# Interface replacements in a nanobody designed against a DUF3791 protein

Target, a bacterial DUF3791 domain-containing protein: MRTNQEELEKFYIQSLDSDIINFLAEKQNMDTRLAMDIYYRSLLCKQVHNGENGIQYLDYKYLVEDLLENEEELFM

Starting nanobody, numbered sequentially along the chain: DVQLVESGGGLVQPGGSLRLSCAASGFTFSSYNMGWFRQAPGKEREFIGAIRWKSGSPYYAVSEKGRFTISRDNSKNTLYLQMNSLRPEDTAVYYCAAGASKLLGPTPEAYDYWGQGTLVTVSS

Predicted complex (target, then binder):
Amino acid sequence: MRTNQEELEKFYIQSLDSDIINFLAEKQNMDTRLAMDIYYRSLLCKQVHNGENGIQYLDYKYLVEDLLENEEELFM
Amino acid sequence: DVQLVESGGGLVQPGGSLRLSCAASGFTFSSYNMGWFRQAPGKEREFIGAIRWKSGSPYYAVSEKGRFTISRDNSKNTLYLQMNSLRPEDTAVYYCAAGASKLLGPTPEAYDYWGQGTLVTVSS
């Protein structure tokens, strides 16, 4: 069903957001609230939620590496 | 002009190994994400993996299961794909790709430049 499929995809993205935030916090030794703030302000978050280049299907650990590599300004 | 040239393809028996190379020219190789794709006859182009421009960290499609290794040598402007434990299902044309965007992704739209491909045939 279209609505059922949309809810499953929404749940998938929310789970991916959580995985990214938790791993970012762990990798950078930072508070989870700070990691959440950084991620939600990032270009990566927008790209994940828009499905740009299919990146929402990549492993969240690789997505955190992209964030750290491409958006260093967020961590200053 | 940008050029990507794959080489190293050929016929190999099941269980064998093969190393593909992709020689790059016409752009600053070290500033590009690089990827490997393949396309078997009658099938859609399939993402194999990619390697980041800055860190050089590779990542792989979930289905790959550890048989393939992606590496790059920025001093030689060359991308590599090491393939081990080859199976008949790996028979395909293998393509390298380069992305000007710093966003690394598994879809062809993430990549701006493509090679002509090199054929890998895995058969007895």

All structures and binding outcomes here are computed, not measured.

## Round 1

Methionine in place of Tyr59, glutamine in place of Leu103 and serine in place of Pro106 on the binder are predicted to improve binding. Where proline rests against target Gly54 and Leu58, Ser106 hydrogen-bonds to the target backbone at Asn53 and Gly54. Met59 keeps tyrosine's partners and adds target Asp59, while Gln103 has no lasting contact. The new bonds may outweigh the lost packing, though no replacement is isolated. This variant becomes the parent.

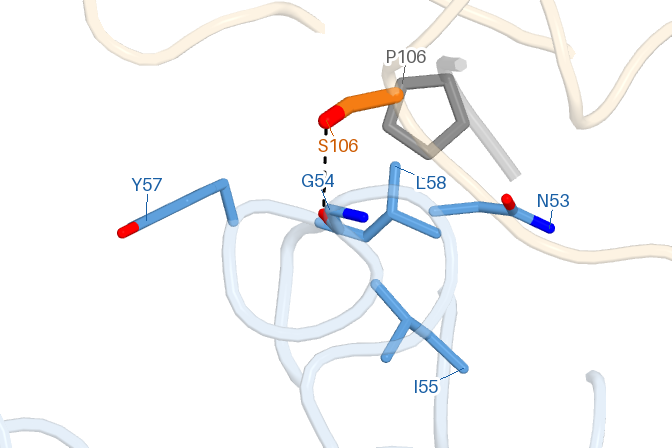
Serine (orange) in place of binder Pro106 (gray), with target residues including Asn53, Gly54 and Leu58 in blue. Throughout, dashed lines are the polar contacts of just the one model drawn; the text counts only contacts that most of the models share.

## Round 2

With leucine in place of Arg52 and valine in place of Ser106 on the binder, predicted binding falls below the parent's. Leu52 lies against target Glu65 and Glu69, without arginine's salt bridges to Asp66 and Glu69 or its contact with Tyr62. Val106 trades the hydrogen bond to target Gly54 for packing against Gly54 and Leu58. Either replacement could be responsible, and neither is kept.

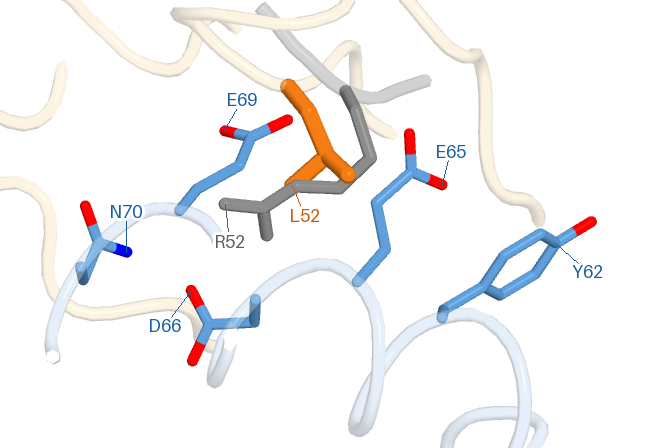
Leucine in place of binder Arg52, with target Tyr62, Glu65, Asp66 and Glu69.

## Round 3

For the binder with valine in place of Ala50, glutamine in place of Lys54 and arginine in place of Ser57, the modelled interface is weaker. Position 50 still contacts target Tyr62. Gln54 loses the salt bridge to target Glu72, and Arg57 forms one with target Glu65, suggesting that these charge pairs are not interchangeable. The parent stays.

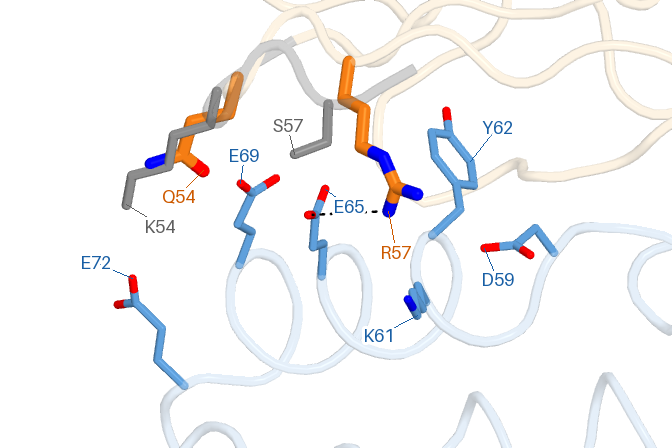
Arginine in place of binder Ser57 and glutamine in place of Lys54, with target Glu65, Glu69 and Glu72.

## Round 4

Valine in place of Ile51, arginine in place of Ser55 and asparagine in place of Leu104 leave predicted binding about the same. Binder position 51 remains peripheral, and Arg55 loses a backbone hydrogen bond to target Glu69. Asn104 gives up packing against target Tyr62 and Leu63 but hydrogen-bonds to Asp66, which may compensate. The parent is retained.

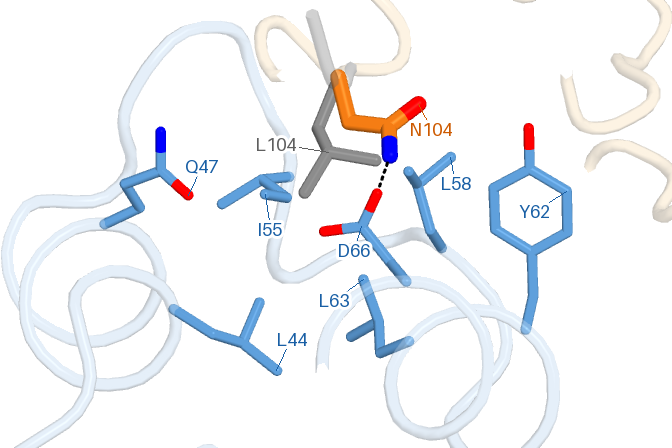
Asparagine in place of binder Leu104, with target Leu58, Tyr62, Leu63 and Asp66.

## Round 5

With asparagine in place of both Ile51 and Ser106 on the binder, predicted binding drops far below the parent's. In the parent, Ile51 only grazes target Tyr62, while Ser106 bonds to the target backbone at Asn53 and Gly54. The variant cannot be placed reliably on the target, so contacts cannot explain the loss. It is discarded.

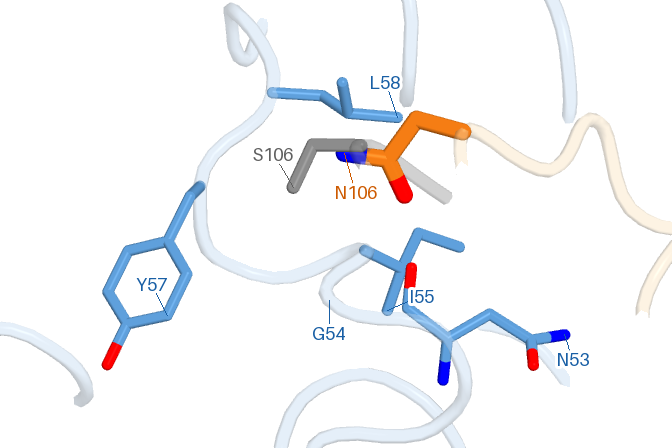
Asparagine in place of binder Ser106, with target Asn53, Gly54 and Leu58.

## Round 6

For the binder with tyrosine in place of Met59 and arginine in place of Gln103, the modelled interface is stronger. Glutamine has no stable partner, whereas Arg103 forms salt bridges with target Asp66 and Glu71 and lies along Gln47 and Asn70. A long, positive side chain plausibly suits this acidic patch. The restored Tyr59, against target Leu58 and Tyr62, may also contribute. Both replacements enter the parent.

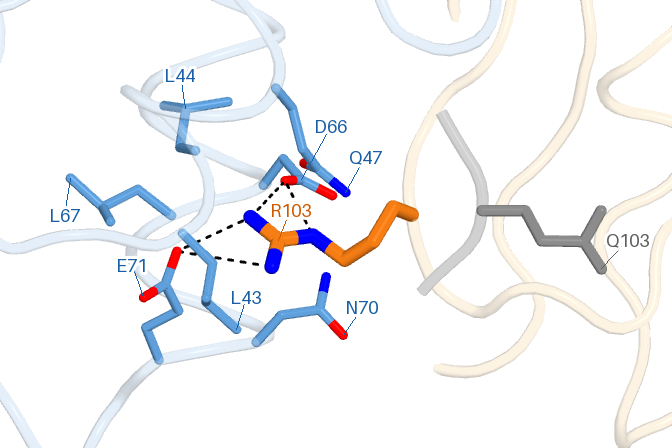
Arginine in place of binder Gln103, with target Gln47, Asp66, Asn70 and Glu71.

## Round 7

Phenylalanine in place of Tyr59 and methionine in place of Arg103 are predicted to make binding far worse. Binder Phe59 preserves the ring contacts with target Leu58 and Tyr62. Met103 meets only target Gln47, so the vanished salt bridges to Asp66 and Glu71 are the likelier cause, although the missing tyrosine hydroxyl could matter. The parent is unchanged.

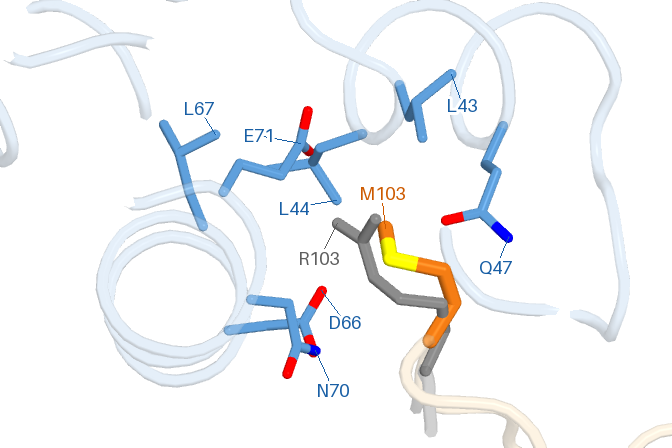
Methionine in place of binder Arg103, with target Gln47, Asp66 and Glu71.

## Round 8

With methionine in place of Arg52 and isoleucine in place of Ser106 on the binder, predicted binding rises above the parent's. Met52 exchanges a salt bridge to target Glu65 and a hydrogen bond to the Tyr62 backbone for packing against these residues. Ile106 loses serine's bond to target Gly54 but covers Gly54 and Leu58, keeping the backbone bond to Asn53. Binder Trp53 also gains hydrogen bonds to target Glu69 and Asn70.

The similar leucine and valine pair fares worse on an earlier parent in round 2, so exact shape or context probably matters beyond hydrophobicity. Both replacements are carried forward.

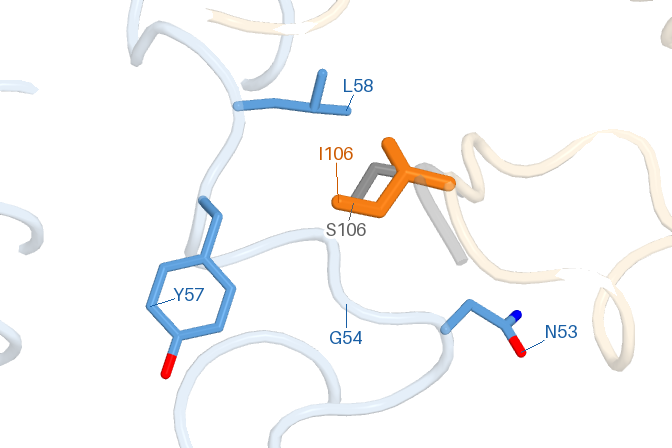
Isoleucine in place of binder Ser106, with target Asn53, Gly54 and Leu58.

## Round 9

For the binder with arginine in place of Lys54 and leucine in place of Arg103, the modelled interface is far weaker. Arg54 reproduces lysine's contacts with target Glu69 and Glu72. Leu103 touches only target Leu43 and cannot pair with Asp66 or Glu71, which again points to position 103. Neither replacement is kept.

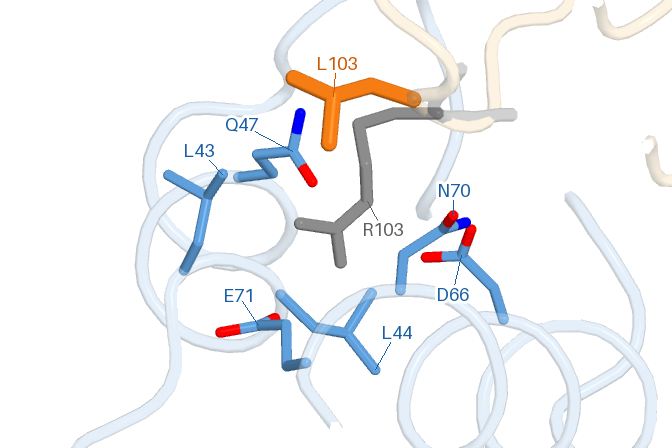
Leucine in place of binder Arg103, with target Leu43, Asp66 and Glu71.

## Round 10

Glycine in place of Lys102 and histidine in place of Arg103 are predicted to weaken binding greatly. Binder Gly102 retains the backbone hydrogen bond to target Asn70. His103 still reaches target Glu71 and hydrogen-bonds to Asp66, but forms no salt bridge. Its shorter, mostly neutral side chain appears a poor substitute for arginine. The parent stays.

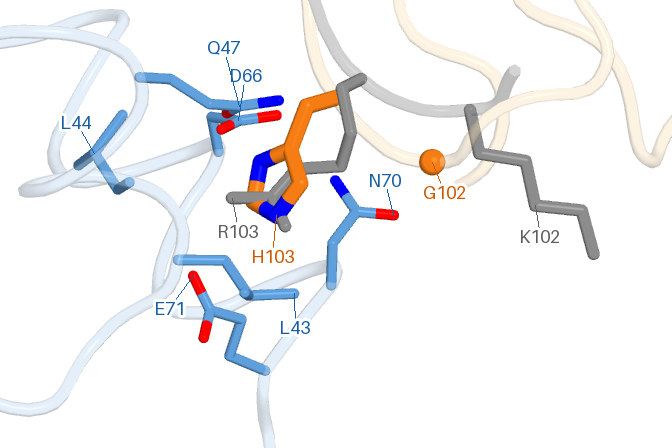
Histidine in place of binder Arg103 and glycine in place of Lys102, with target Asp66, Asn70 and Glu71.

## Round 11

With leucine in place of Ile106 and serine in place of Glu109 on the binder, predicted binding is lower than the parent's. Leu106 keeps isoleucine's contacts and adds target Tyr57. Ser109 hydrogen-bonds to target Asn53, which glutamate only brushes. These gains do not explain the decline, and the variant is dropped.

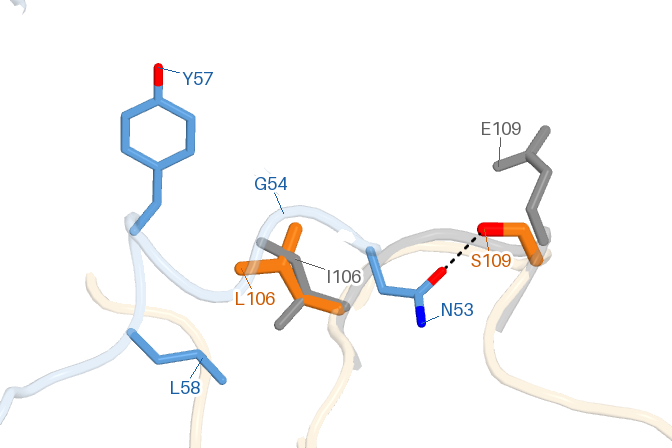
Leucine in place of binder Ile106 and serine in place of Glu109, with target Asn53, Tyr57 and Leu58.

## Round 12

For the binder with lysine in place of both Tyr59 and Arg103 and leucine in place of Ile106, computed binding is far weaker. The replaced residues engage target Leu58, Tyr62 and the Asp66–Glu71 acidic pair in the parent. No dependable arrangement emerges for the variant, so it remains unclear whether lysine alone could serve at 103. The parent is retained.

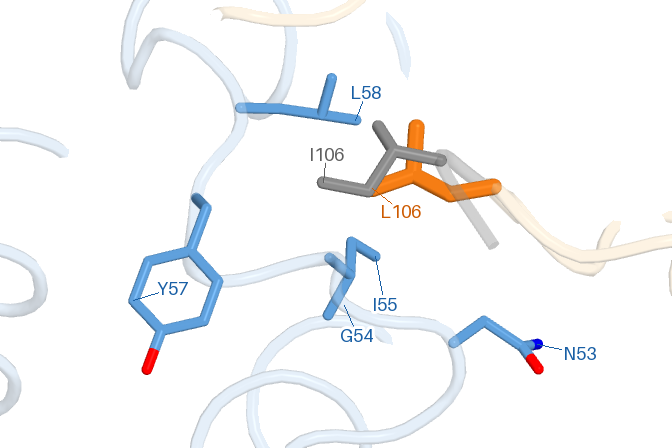
Leucine in place of binder Ile106, with target Asn53, Gly54 and Leu58.

## Round 13

Isoleucine in place of Leu104 and phenylalanine in place of Ile106 are predicted to make binding much worse. Both binder positions keep their partners, and Ile104 adds a backbone hydrogen bond to target Asp66. The contacts do not account for the loss, though altered branching or the bulky ring might fit poorly around target Leu58. Neither replacement is adopted.

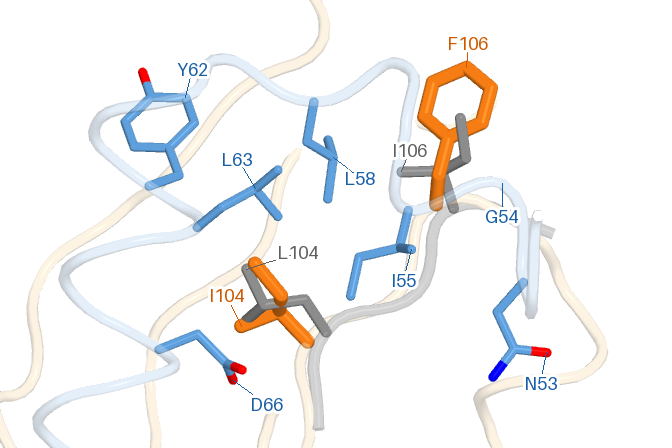
Isoleucine in place of binder Leu104 and phenylalanine in place of Ile106, with target Gly54, Leu58, Tyr62 and Asp66.

## Round 14

With leucine in place of Tyr59 and valine in place of Leu104 on the binder, predicted binding falls far below the parent's. Leu59 keeps target Tyr62 but loses Leu58. Val104 only skims the target, where leucine nestles among target Leu58, Tyr62, Leu63 and Asp66. The smaller side chains probably leave this largely hydrophobic patch underfilled. The parent stays.

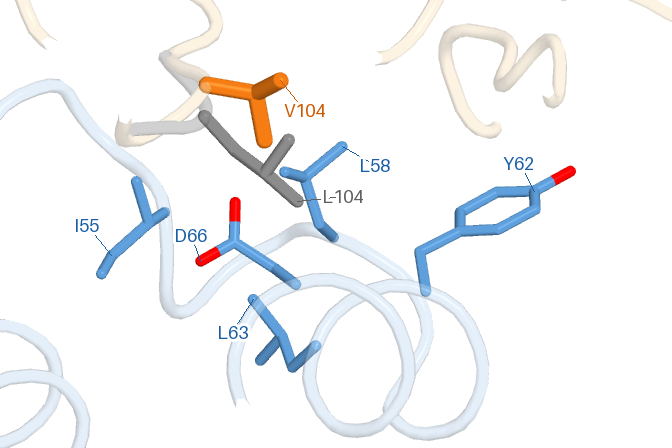
Valine in place of binder Leu104, with target Leu58, Tyr62, Leu63 and Asp66.

## Round 15

For the binder with isoleucine in place of Lys54, glycine in place of Ser55 and arginine in place of Lys102, computed binding is far weaker. The replacements remove side chains that pair with target Glu72 and hydrogen-bond to Glu69. That may contribute, but the variant's position on the target is too uncertain to assign contacts. It is set aside.

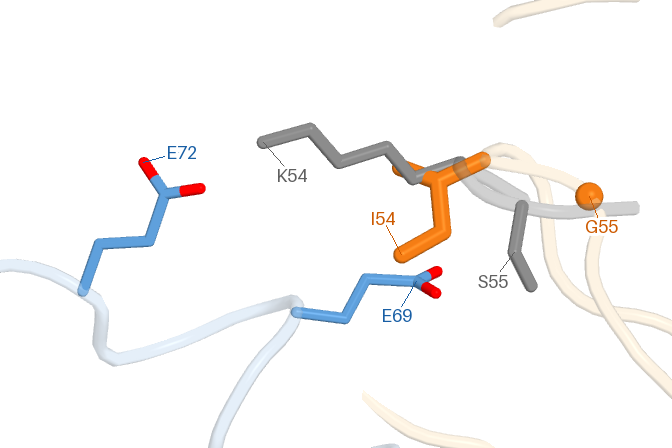
Isoleucine in place of binder Lys54 and glycine in place of Ser55, laid onto the parent's pose, with target Glu69 and Glu72.

## Round 16

Arginine in place of Thr107 and serine in place of Ala110 make essentially no difference to predicted binding. Both binder positions still lie against target Asn53, with Ser110 adding a hydrogen bond to it and Arg107 also reaching target Gly54. This part of the interface appears tolerant. The parent is kept.

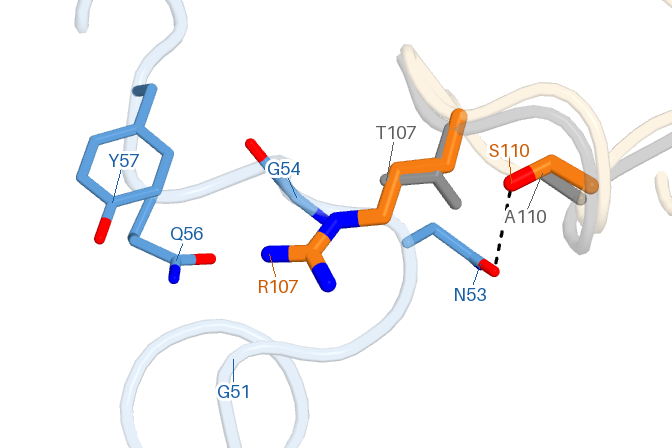
Arginine in place of binder Thr107 and serine in place of Ala110, with target Asn53 and Gly54.

## Final design and what the predictions favor

The best design is the round 8 variant: DVQLVESGGGLVQPGGSLRLSCAASGFTFSSYNMGWFRQAPGKEREFIGAIMWKSGSPYYAVSEKGRFTISRDNSKNTLYLQMNSLRPEDTAVYYCAAGASKRLGITPEAYDYWGQGTLVTVSS

It differs from the start by methionine in place of Arg52, arginine in place of Leu103 and isoleucine in place of Pro106. Its predicted binding is far better, with moderate confidence in the modelled interface.

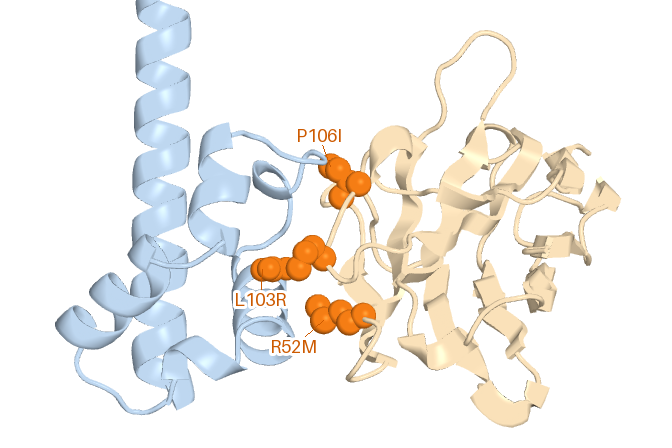
The final complex, with the target pale blue, the binder pale orange and side chains that differ from the start as orange spheres.

The predictions favor positive charge at specific acidic sites. The clearest case is binder Arg103 in CDR3, facing target Asp66 and Glu71. Every variant that replaces it fares far worse, though always alongside other changes. In CDR2, binder Lys54 pairs with target Glu72, while binder Trp53 and Ser55 hydrogen-bond to target Glu69.

They also favor closely fitted hydrophobic side chains around target Leu58 and Tyr62: binder Met52, aromatic Tyr59, Leu104 and Ile106. The binder backbone at 102 and 106 bonds to target Asn70 and Asn53 respectively, and positions 107 and 110 accept the polar replacements tried.

Because replacements come in groups, each preference is an inference. Within that limit, the predictions argue against uncharged residues at binder positions 54 and 103, against shrinking 59 and 104 together, and against treating similar hydrophobic residues as interchangeable at 52, 104 and 106.